A tyrosine at the very end of the target chain lies in a site that stretches from a polar, positively charged loop to a largely hydrophobic patch of helices and strands. The target is a PssD/Cps14F family polysaccharide biosynthesis glycosyltransferase from Bacillales, possibly one domain of it. All structures are computed, and each effect reflects how a model rates the predicted interface rather than a measurement.

Target sequence: MRITVISSTGGHWTQLNEIIKKINENKKKNDILYIVTEKNMILKNRNDIFFLKQQDRKNILFFLTMISNTIKSLYYVLKHRPNYVISTGAGVTVPYLIFAKIFKSKIIFIESFSKTRTPTITGRIIYKFADYFFIQWPTMQKIYPKAIYKGSLY

Starting minibinder, 90 residues: MSKKEKKEKIKKIFSLLELYIKSKDKEEKEILKFMIMQIYEDIEDAAADSDDDDIKLENLQLYPYMPDIFAKDNGGGGKLTQYLMKMLYN

Backbone model:
């Protein structure tokens, strides 16, 4: 089974890394894990990570970065051909999730652990097409009526 | 949010974290976790509306503590993490 785990940096990565630890404990010999995230100073030397460019809205080249990450995401989806894609957010993950859905991957999205009362922009987008949309607090159910509450990542 | 307000919220988070660590009641732990995350959400939302680097989310030091504090009570993962493993591998 092929699984991609994808996130932005920061707290999104912290949440993703908790899932990565458990996948590595449970995956079998023929199971493959692909890790996709934004390149940053902490992770830059990891050769087990497929990097996207860091998106900075203050950069005048922001739209070129978005185009580059869209092209990279398509390339990675075609290379990985995952059965499942798990995203903990945020916006950088959206192109990969769209392309993966088109290529028949099951999309698992997990709204941020830090959202007890308001949605993320990414969450609102992915909610429209995710196969499994998880919330981490029952207070989020009224925002996402079809979401699945099964507790939190921690 | 002012620097003073942010500092007070962070102090409140650490006070609640101390109560969380000392508590032996699962229901109390869940309430404390929820309260901590509501305060964290206030700080995160303020950082999204600000150009002040001191408020920016990547300067928040709460996330390094979360896996070490919250997940250890569940044998190395929260209930959602356990559910995901069961869904993927069972």
């Amino acid at each position: 089974m092929r699984i991609t785990v994808i996130s932005s940096t920061g707290g999104h990565w912290t949440q993703l890394n908790e899932i990565i630890k458990k996948i590595n404990e449970n995956k079998k010999k023929n199971d493959i894990l692909y890790i996709v995230t934004e390149k940053n100073m902490i992770l830059k030397n990891r050769n087990d990570i497929f990097f996207l460019k860091q998106q900075d809205r203050k950069n005048i080249l922001f739209f070129l970065t978005m185009i580059s990450n869209t092209i990279k995401s398509l390339y990675y989806v075609l290379k990985h051909r995952p059965n499942y894609v798990i995203s903990t957010g945020a916006g950088v993950t959206v192109p990969y999730l769209i392309f993966a859905k088109i290529f028949k991957s099951k999309i698992i999205f997990i709204e941020s652990f830090s959202k007890t009362r308001t949605p993320t922009i990414t969450g609102r987008i992915i909610y429209k097409f995710a196969d499994y949309f998880f919330i981490q607090w029952p207070t989020m159910q009224k925002i996402y009526p079809k979401a699945i509450y099964k507790g939190s990542l921690y | 949010m002012s620097k003073k307000e942010k500092k007070e919220k962070i102090k409140k988070i650490f006070s609640l974290l101390e109560l969380y660590i000392k508590s032996k009641d699962k229901e109390e732990k869940e309430i404390l976790k929820f309260m901590i995350m509501q305060i964290y959400e206030d700080i995160e939302d303020a950082a999204a509306d600000s150009d002040d680097d001191d408020i920016k989310l990547e300067n928040l030091q709460l996330y390094p503590y979360m896996p070490d504090i919250f997940a250890k009570d569940n044998g190395g993962g929260g209930k959602l993490t356990q559910y995901l493993m069961k869904m993927l591998y069972n």

Binder helix 2 lies along the target loop from Phe113 to Thr118, and helix 3 meets target Thr14, Phe113 and the terminal Tyr154. A loop then leads into helix 4, which covers the hydrophobic patch. The starting design is the first lead.

F34M, in helix 2, is predicted to diminish binding. Binder Phe34 rests against target Thr116, Trp137 and Thr139, whereas methionine finds no lasting partner. The binder shifts, and its Lys33 and Met37 lose target Phe113, suggesting that the flat ring helps seat the helix.

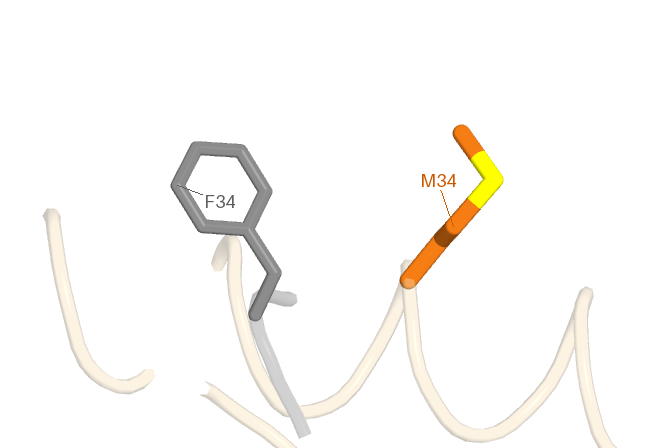
F34M is shown with the old binder laid onto the new pose, the old side chain gray and the new one orange; target residues, blue in close-ups, are too distant to be drawn here. Throughout, dashed lines are the polar contacts of just the one model drawn; the text counts only contacts that most of the models share.

P67T, in helix 3, outperforms the start in silico and becomes the current lead. Proline touches target Thr14 and Tyr154; threonine keeps Tyr154 and trades Thr14 for Phe113. A small branched side chain may fit these aromatic residues better, and removing proline may also ease the helical backbone.

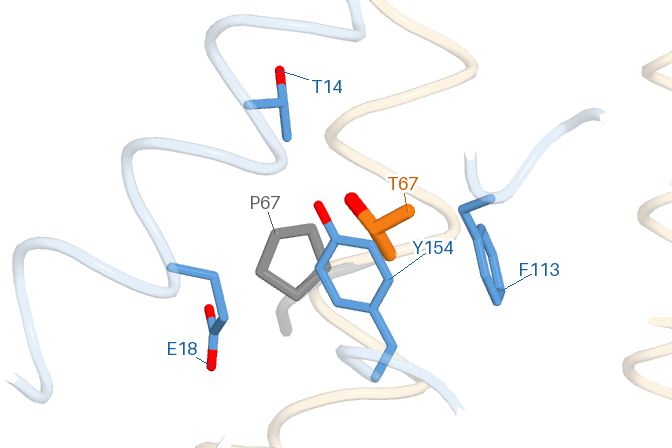
P67T is shown with target Thr14, Glu18, Phe113 and Tyr154.

Together, E41K and L84K are expected to hurt greatly. Binder Glu41 hydrogen-bonds to target Thr116 and forms a salt bridge with Arg117, while lysine holds nothing on this positive loop. In helix 4, Lys84 keeps target Phe134 and exchanges Ile19 for Ile108, bringing charge into hydrophobic surroundings. Either change could be costly, and their shares cannot be separated.

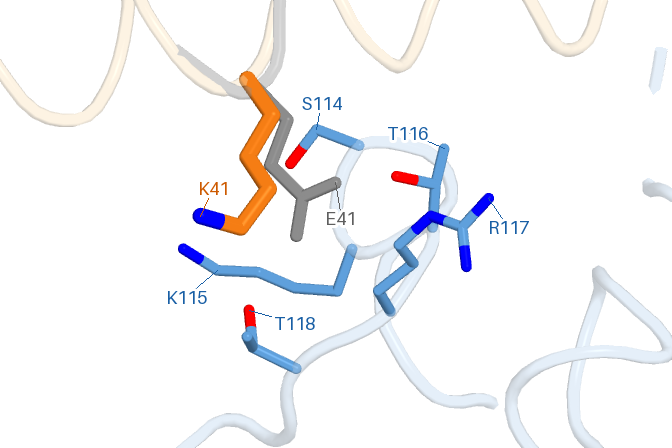
E41K is shown with target Ser114, Lys115, Thr116, Arg117 and Thr118.

D51G, in a binder loop, leaves predicted binding about the same and is not kept. Glycine gives up the aspartate's salt bridge with target Lys58 and gains nothing in return, so that pairing appears dispensable.

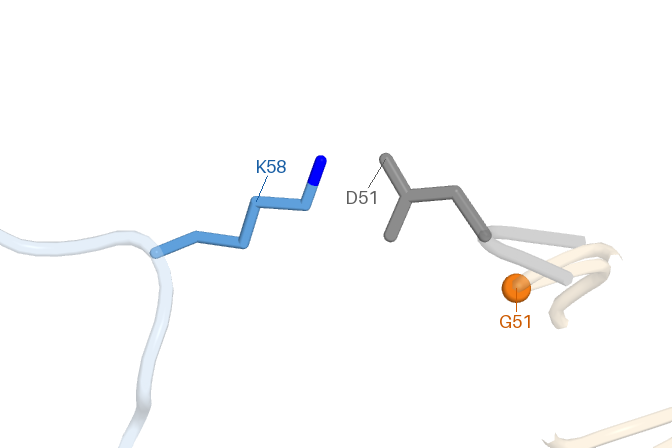
D51G is shown beside target Lys58.

The design with A71D and L84W underperforms the current lead in silico. Binder Ala71, in helix 3, only grazes target Glu18 and Tyr154, and aspartate puts a like charge near Glu18. Binder Trp84 keeps target Ile19 and reaches Lys22, Ile23 and Ile86 in place of Phe134, while binder Met85 and Leu88 lose hydrophobic contacts. Repulsion, crowding or both may be responsible.

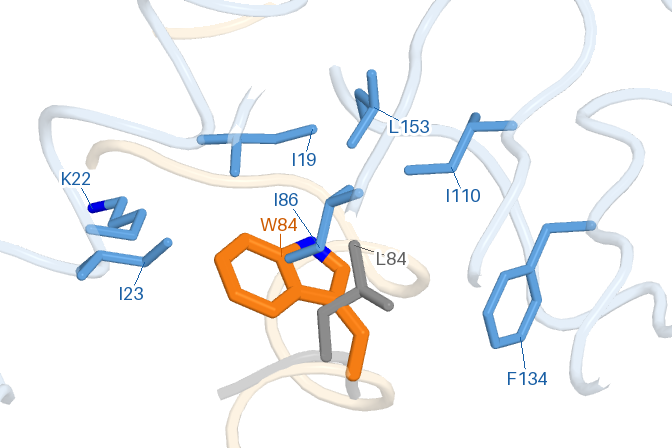
L84W is shown among target residues including Ile19, Lys22, Ile23, Ile86 and Phe134.

Combining D45R with L84Y is predicted to diminish binding. Binder Asp45, in helix 2, forms salt bridges with target Lys115 and Arg117; arginine replaces them with a positive charge close to Arg117. Binder Tyr84 retains target Ile19 but loses Phe134. The charge reversal is a plausible cause, although the larger, more polar ring may also contribute.

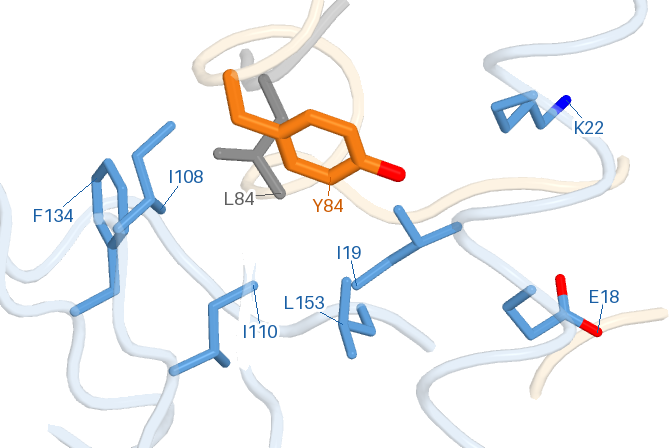
L84Y is shown among target residues including Glu18, Ile19, Lys22 and Phe134.

M87I, in helix 4, makes little difference in silico, and the lead retains methionine. Isoleucine stays against target Tyr132 and swaps Ile108 for target Tyr84 and Phe134. One set of hydrophobic contacts seems to serve about as well as the other.

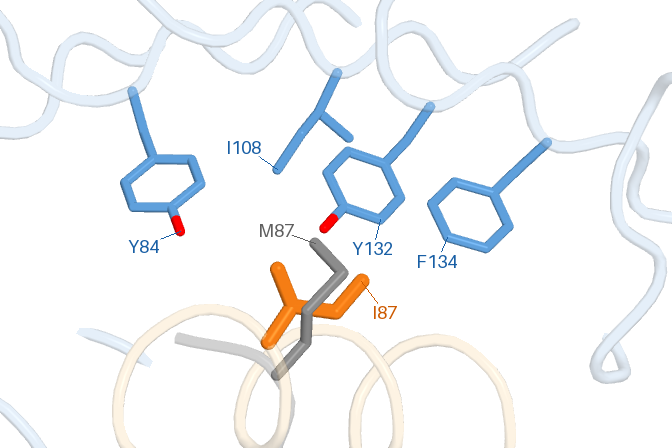
M87I is shown with target Tyr84, Ile108, Tyr132 and Phe134.

Y63F with G75P is expected to help, and both substitutions join the current lead. In helix 3, Phe63 loses the tyrosine's hydrogen bond to target Gln15 but lies against that residue as well as Gly11, Thr14 and Phe113. Binder Gly75 only brushes target Lys22, whereas Pro75 hydrogen-bonds to it through the backbone. Binder Ala71 also settles against target Tyr154. A better seated ring or a stiffer loop could explain the gain, but neither substitution is tested alone.

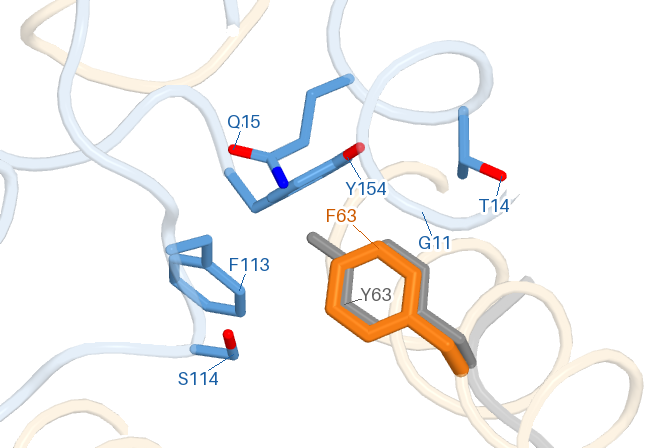
Y63F is shown with target Gly11, Thr14, Gln15, Phe113, Ser114 and Tyr154.

The design carrying F34Q and T67P underperforms by a wide margin in silico. Binder Gln34 loses the ring's hold on target Thr116, Trp137 and Thr139, and the restored Pro67 keeps target Tyr154 but not Phe113. Given the earlier single substitutions at these positions, both losses probably matter.

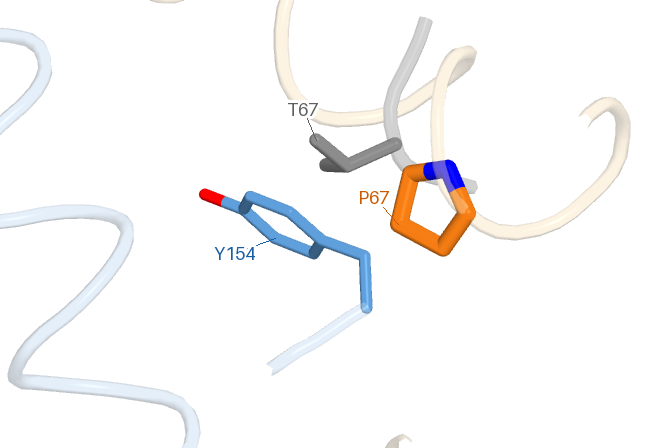
T67P is shown beside target Tyr154, with the old binder laid onto the new pose.

Y83V, in helix 4, has essentially no effect on predicted binding and is set aside. Tyrosine touches target Phe134 and Lys150, while valine reaches only Lys150. Binder Met87 picks up Phe134, which may offset the missing ring.

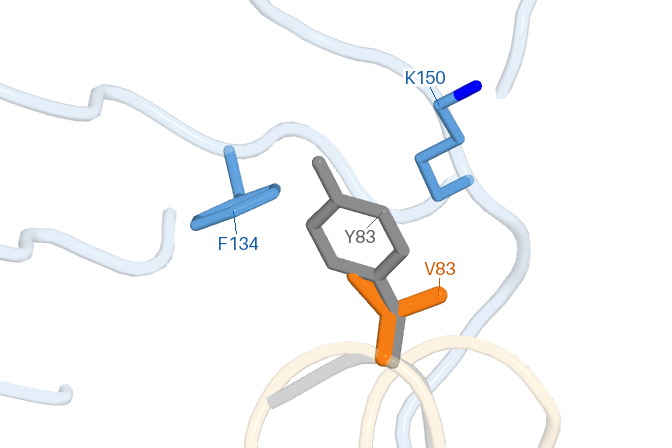
Y83V is shown with target Phe134 and Lys150.

T67V performs on a par with the current lead in silico, so threonine stays. Valine has a similar shape and meets the same target residues, Phe113 and Tyr154. Threonine's advantage over proline therefore seems not to depend on its hydroxyl group.

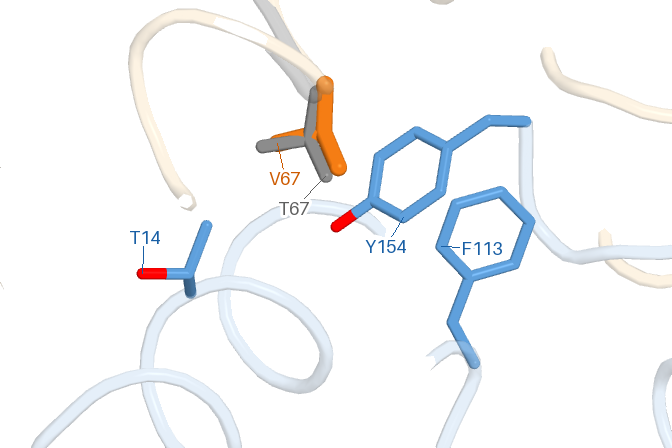
T67V is shown with target Thr14, Phe113 and Tyr154.

L88F, near the end of helix 4, is expected neither to help nor to hurt and is not adopted. Leucine contacts target Ile3 and Tyr84, and phenylalanine adds Met1, Ile86 and Ile108. Binder Tyr89 meanwhile loses target Met1 and Ile3, so the larger ring may partly be taking over its neighbor's surface.

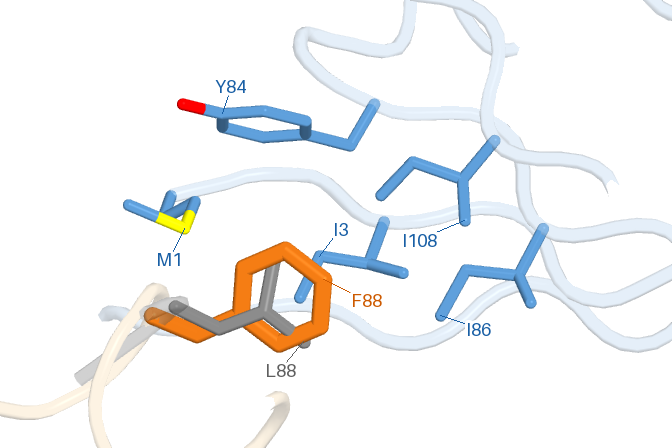
L88F is shown with target Met1, Ile3, Tyr84, Ile86 and Ile108.

With Y83S, predicted binding is about level and the lead is unchanged. Serine, like valine, keeps target Lys150 and gives up Phe134. That even a small polar residue is tolerated suggests the binder's tyrosine ring contributes little here.

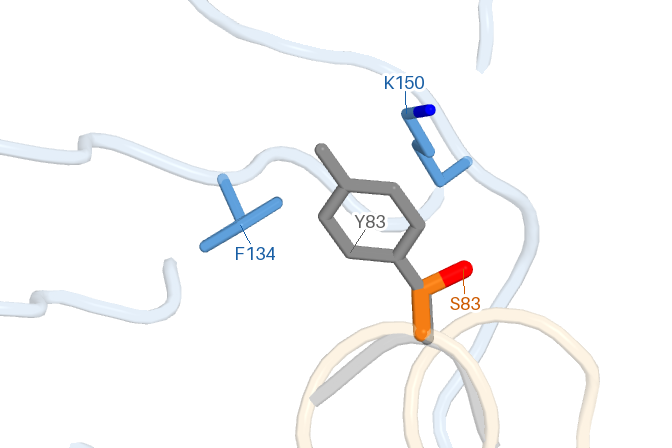
Y83S is shown with target Phe134 and Lys150.

F34H roughly matches the current lead in silico and is not carried forward. Histidine preserves the phenylalanine's contacts with target Thr116, Trp137 and Thr139, which methionine and glutamine both lose. The position appears to need a flat aromatic ring more than hydrophobicity as such.

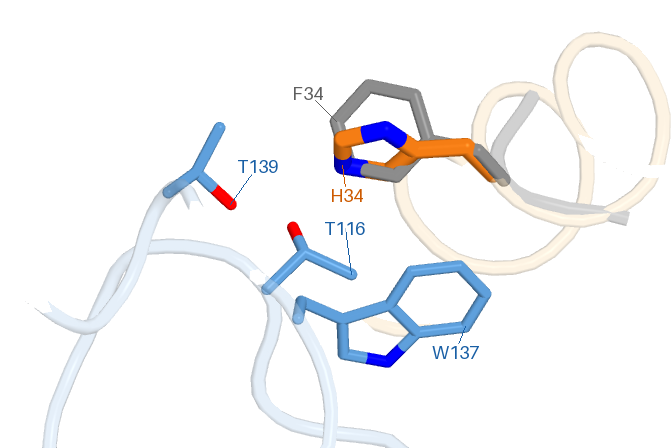
F34H is shown with target Thr116, Trp137 and Thr139.

Pairing N74F with L88V is predicted to be neutral for binding, and neither is kept. In the binder loop, Asn74 hydrogen-bonds to the backbone of target Tyr154, whereas phenylalanine leans against that residue; nearby hydrogen bonds to target Leu153 are also lost. Binder Val88 still reaches target Ile3 and Tyr84. New nonpolar contact may balance the lost polar bonds.

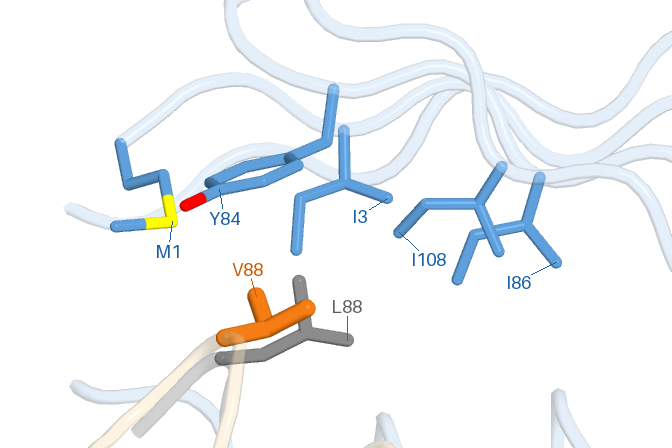
L88V is shown with target Met1, Ile3, Tyr84, Ile86 and Ile108.

P64Q, in helix 3, is predicted to boost binding and enters the current lead. Proline scarcely reaches target Thr14, while glutamine hydrogen-bonds to it. Binder Leu60 also meets target Gly10, and the salt bridge to target Lys58 passes from binder Asp51 to Asp53. The gain may come from the new hydrogen bond, from relieving the helix of a proline, or from both.

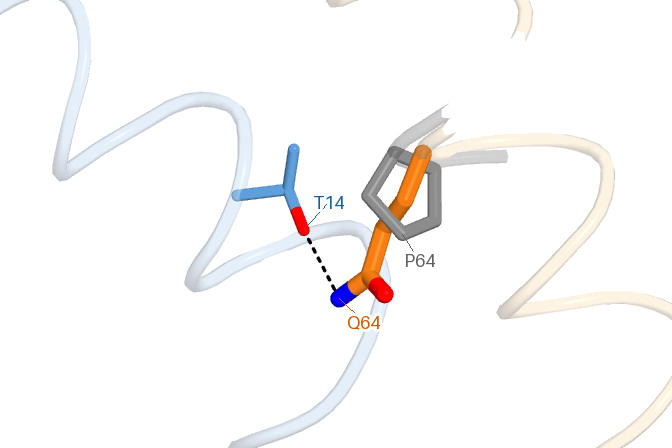
P64Q is shown beside target Thr14.

L80E, early in helix 4, brings no appreciable change in silico, and leucine stays. Glutamate keeps target Phe134 and Ser152 and adds Gly151, but no longer nestles against Gln136, Lys150 or Leu153. Its backbone hydrogen bonds to target Lys150 and Ser152 survive, which may explain why such a different side chain is tolerated.

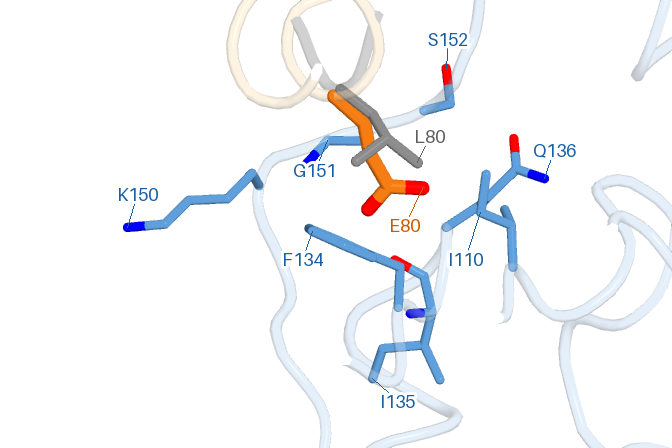
L80E is shown among target residues including Phe134, Gln136, Lys150, Gly151 and Ser152.

P75E is expected to leave binding much as it is and is not retained. Glutamate makes the same backbone hydrogen bond to target Lys22 as proline, so proline's rigidity does not appear necessary at this loop position.

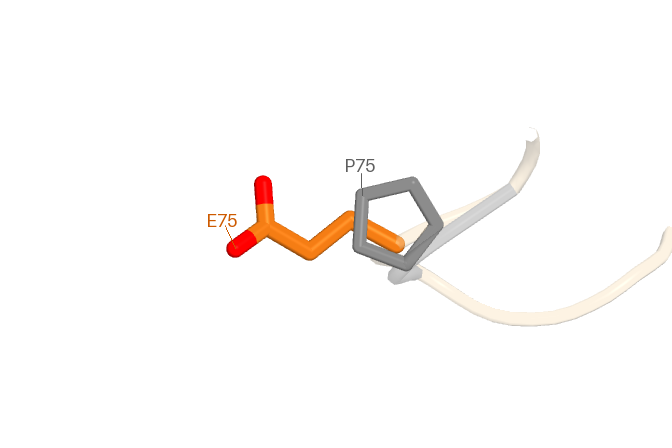
P75E is shown with no target residue near enough to be drawn.

The best design overall carries Y63F, P64Q, P67T and G75P. It far outperforms the start in silico, and its interface is predicted with confidence.

Final sequence: MSKKEKKEKIKKIFSLLELYIKSKDKEEKEILKFMIMQIYEDIEDAAADSDDDDIKLENLQLFQYMTDIFAKDNPGGGKLTQYLMKMLYN

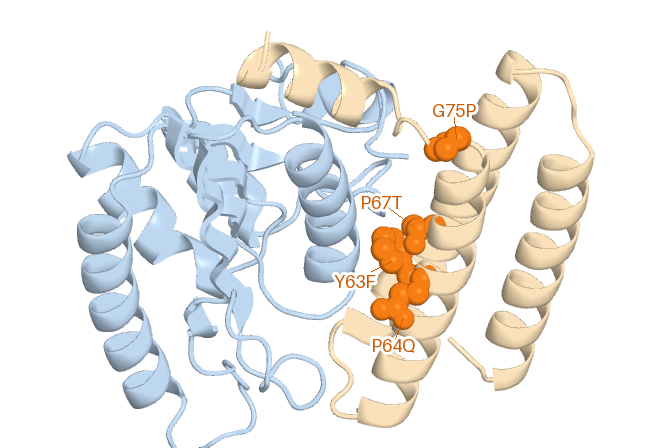
The whole final complex is shown with the target pale blue, the binder pale orange and the side chains that differ from the start as orange spheres.

On binder helix 2, the predictions favor an aromatic ring at position 34, phenylalanine or histidine, against target Thr116, Trp137 and Thr139. They also favor keeping the acidic Glu41 and Asp45 facing target Lys115 and Arg117. On helix 3, they favor glutamine at 64 to hydrogen-bond with target Thr14, and a small branched residue at 67, threonine or valine, against target Phe113 and Tyr154. Phenylalanine at 63 suits the surface around target Gly11 and Gln15, although its benefit is seen only together with the replacement of binder Gly75.

Binder positions 75 and 80 hydrogen-bond through the backbone and accept glutamate. Further along helix 4, position 83 tolerates small side chains, and 87 and 88 accept the other hydrophobic residues tried. Leucine remains the best supported choice at 84, with the caveat that lysine, tryptophan and tyrosine each appear only alongside another substitution.

The predictions argue against losing the ring at binder position 34 and against proline at 64 or 67. On the less direct evidence of paired substitutions, they also disfavor positive charge at 41 or 45 and negative charge at 71, next to target Glu18.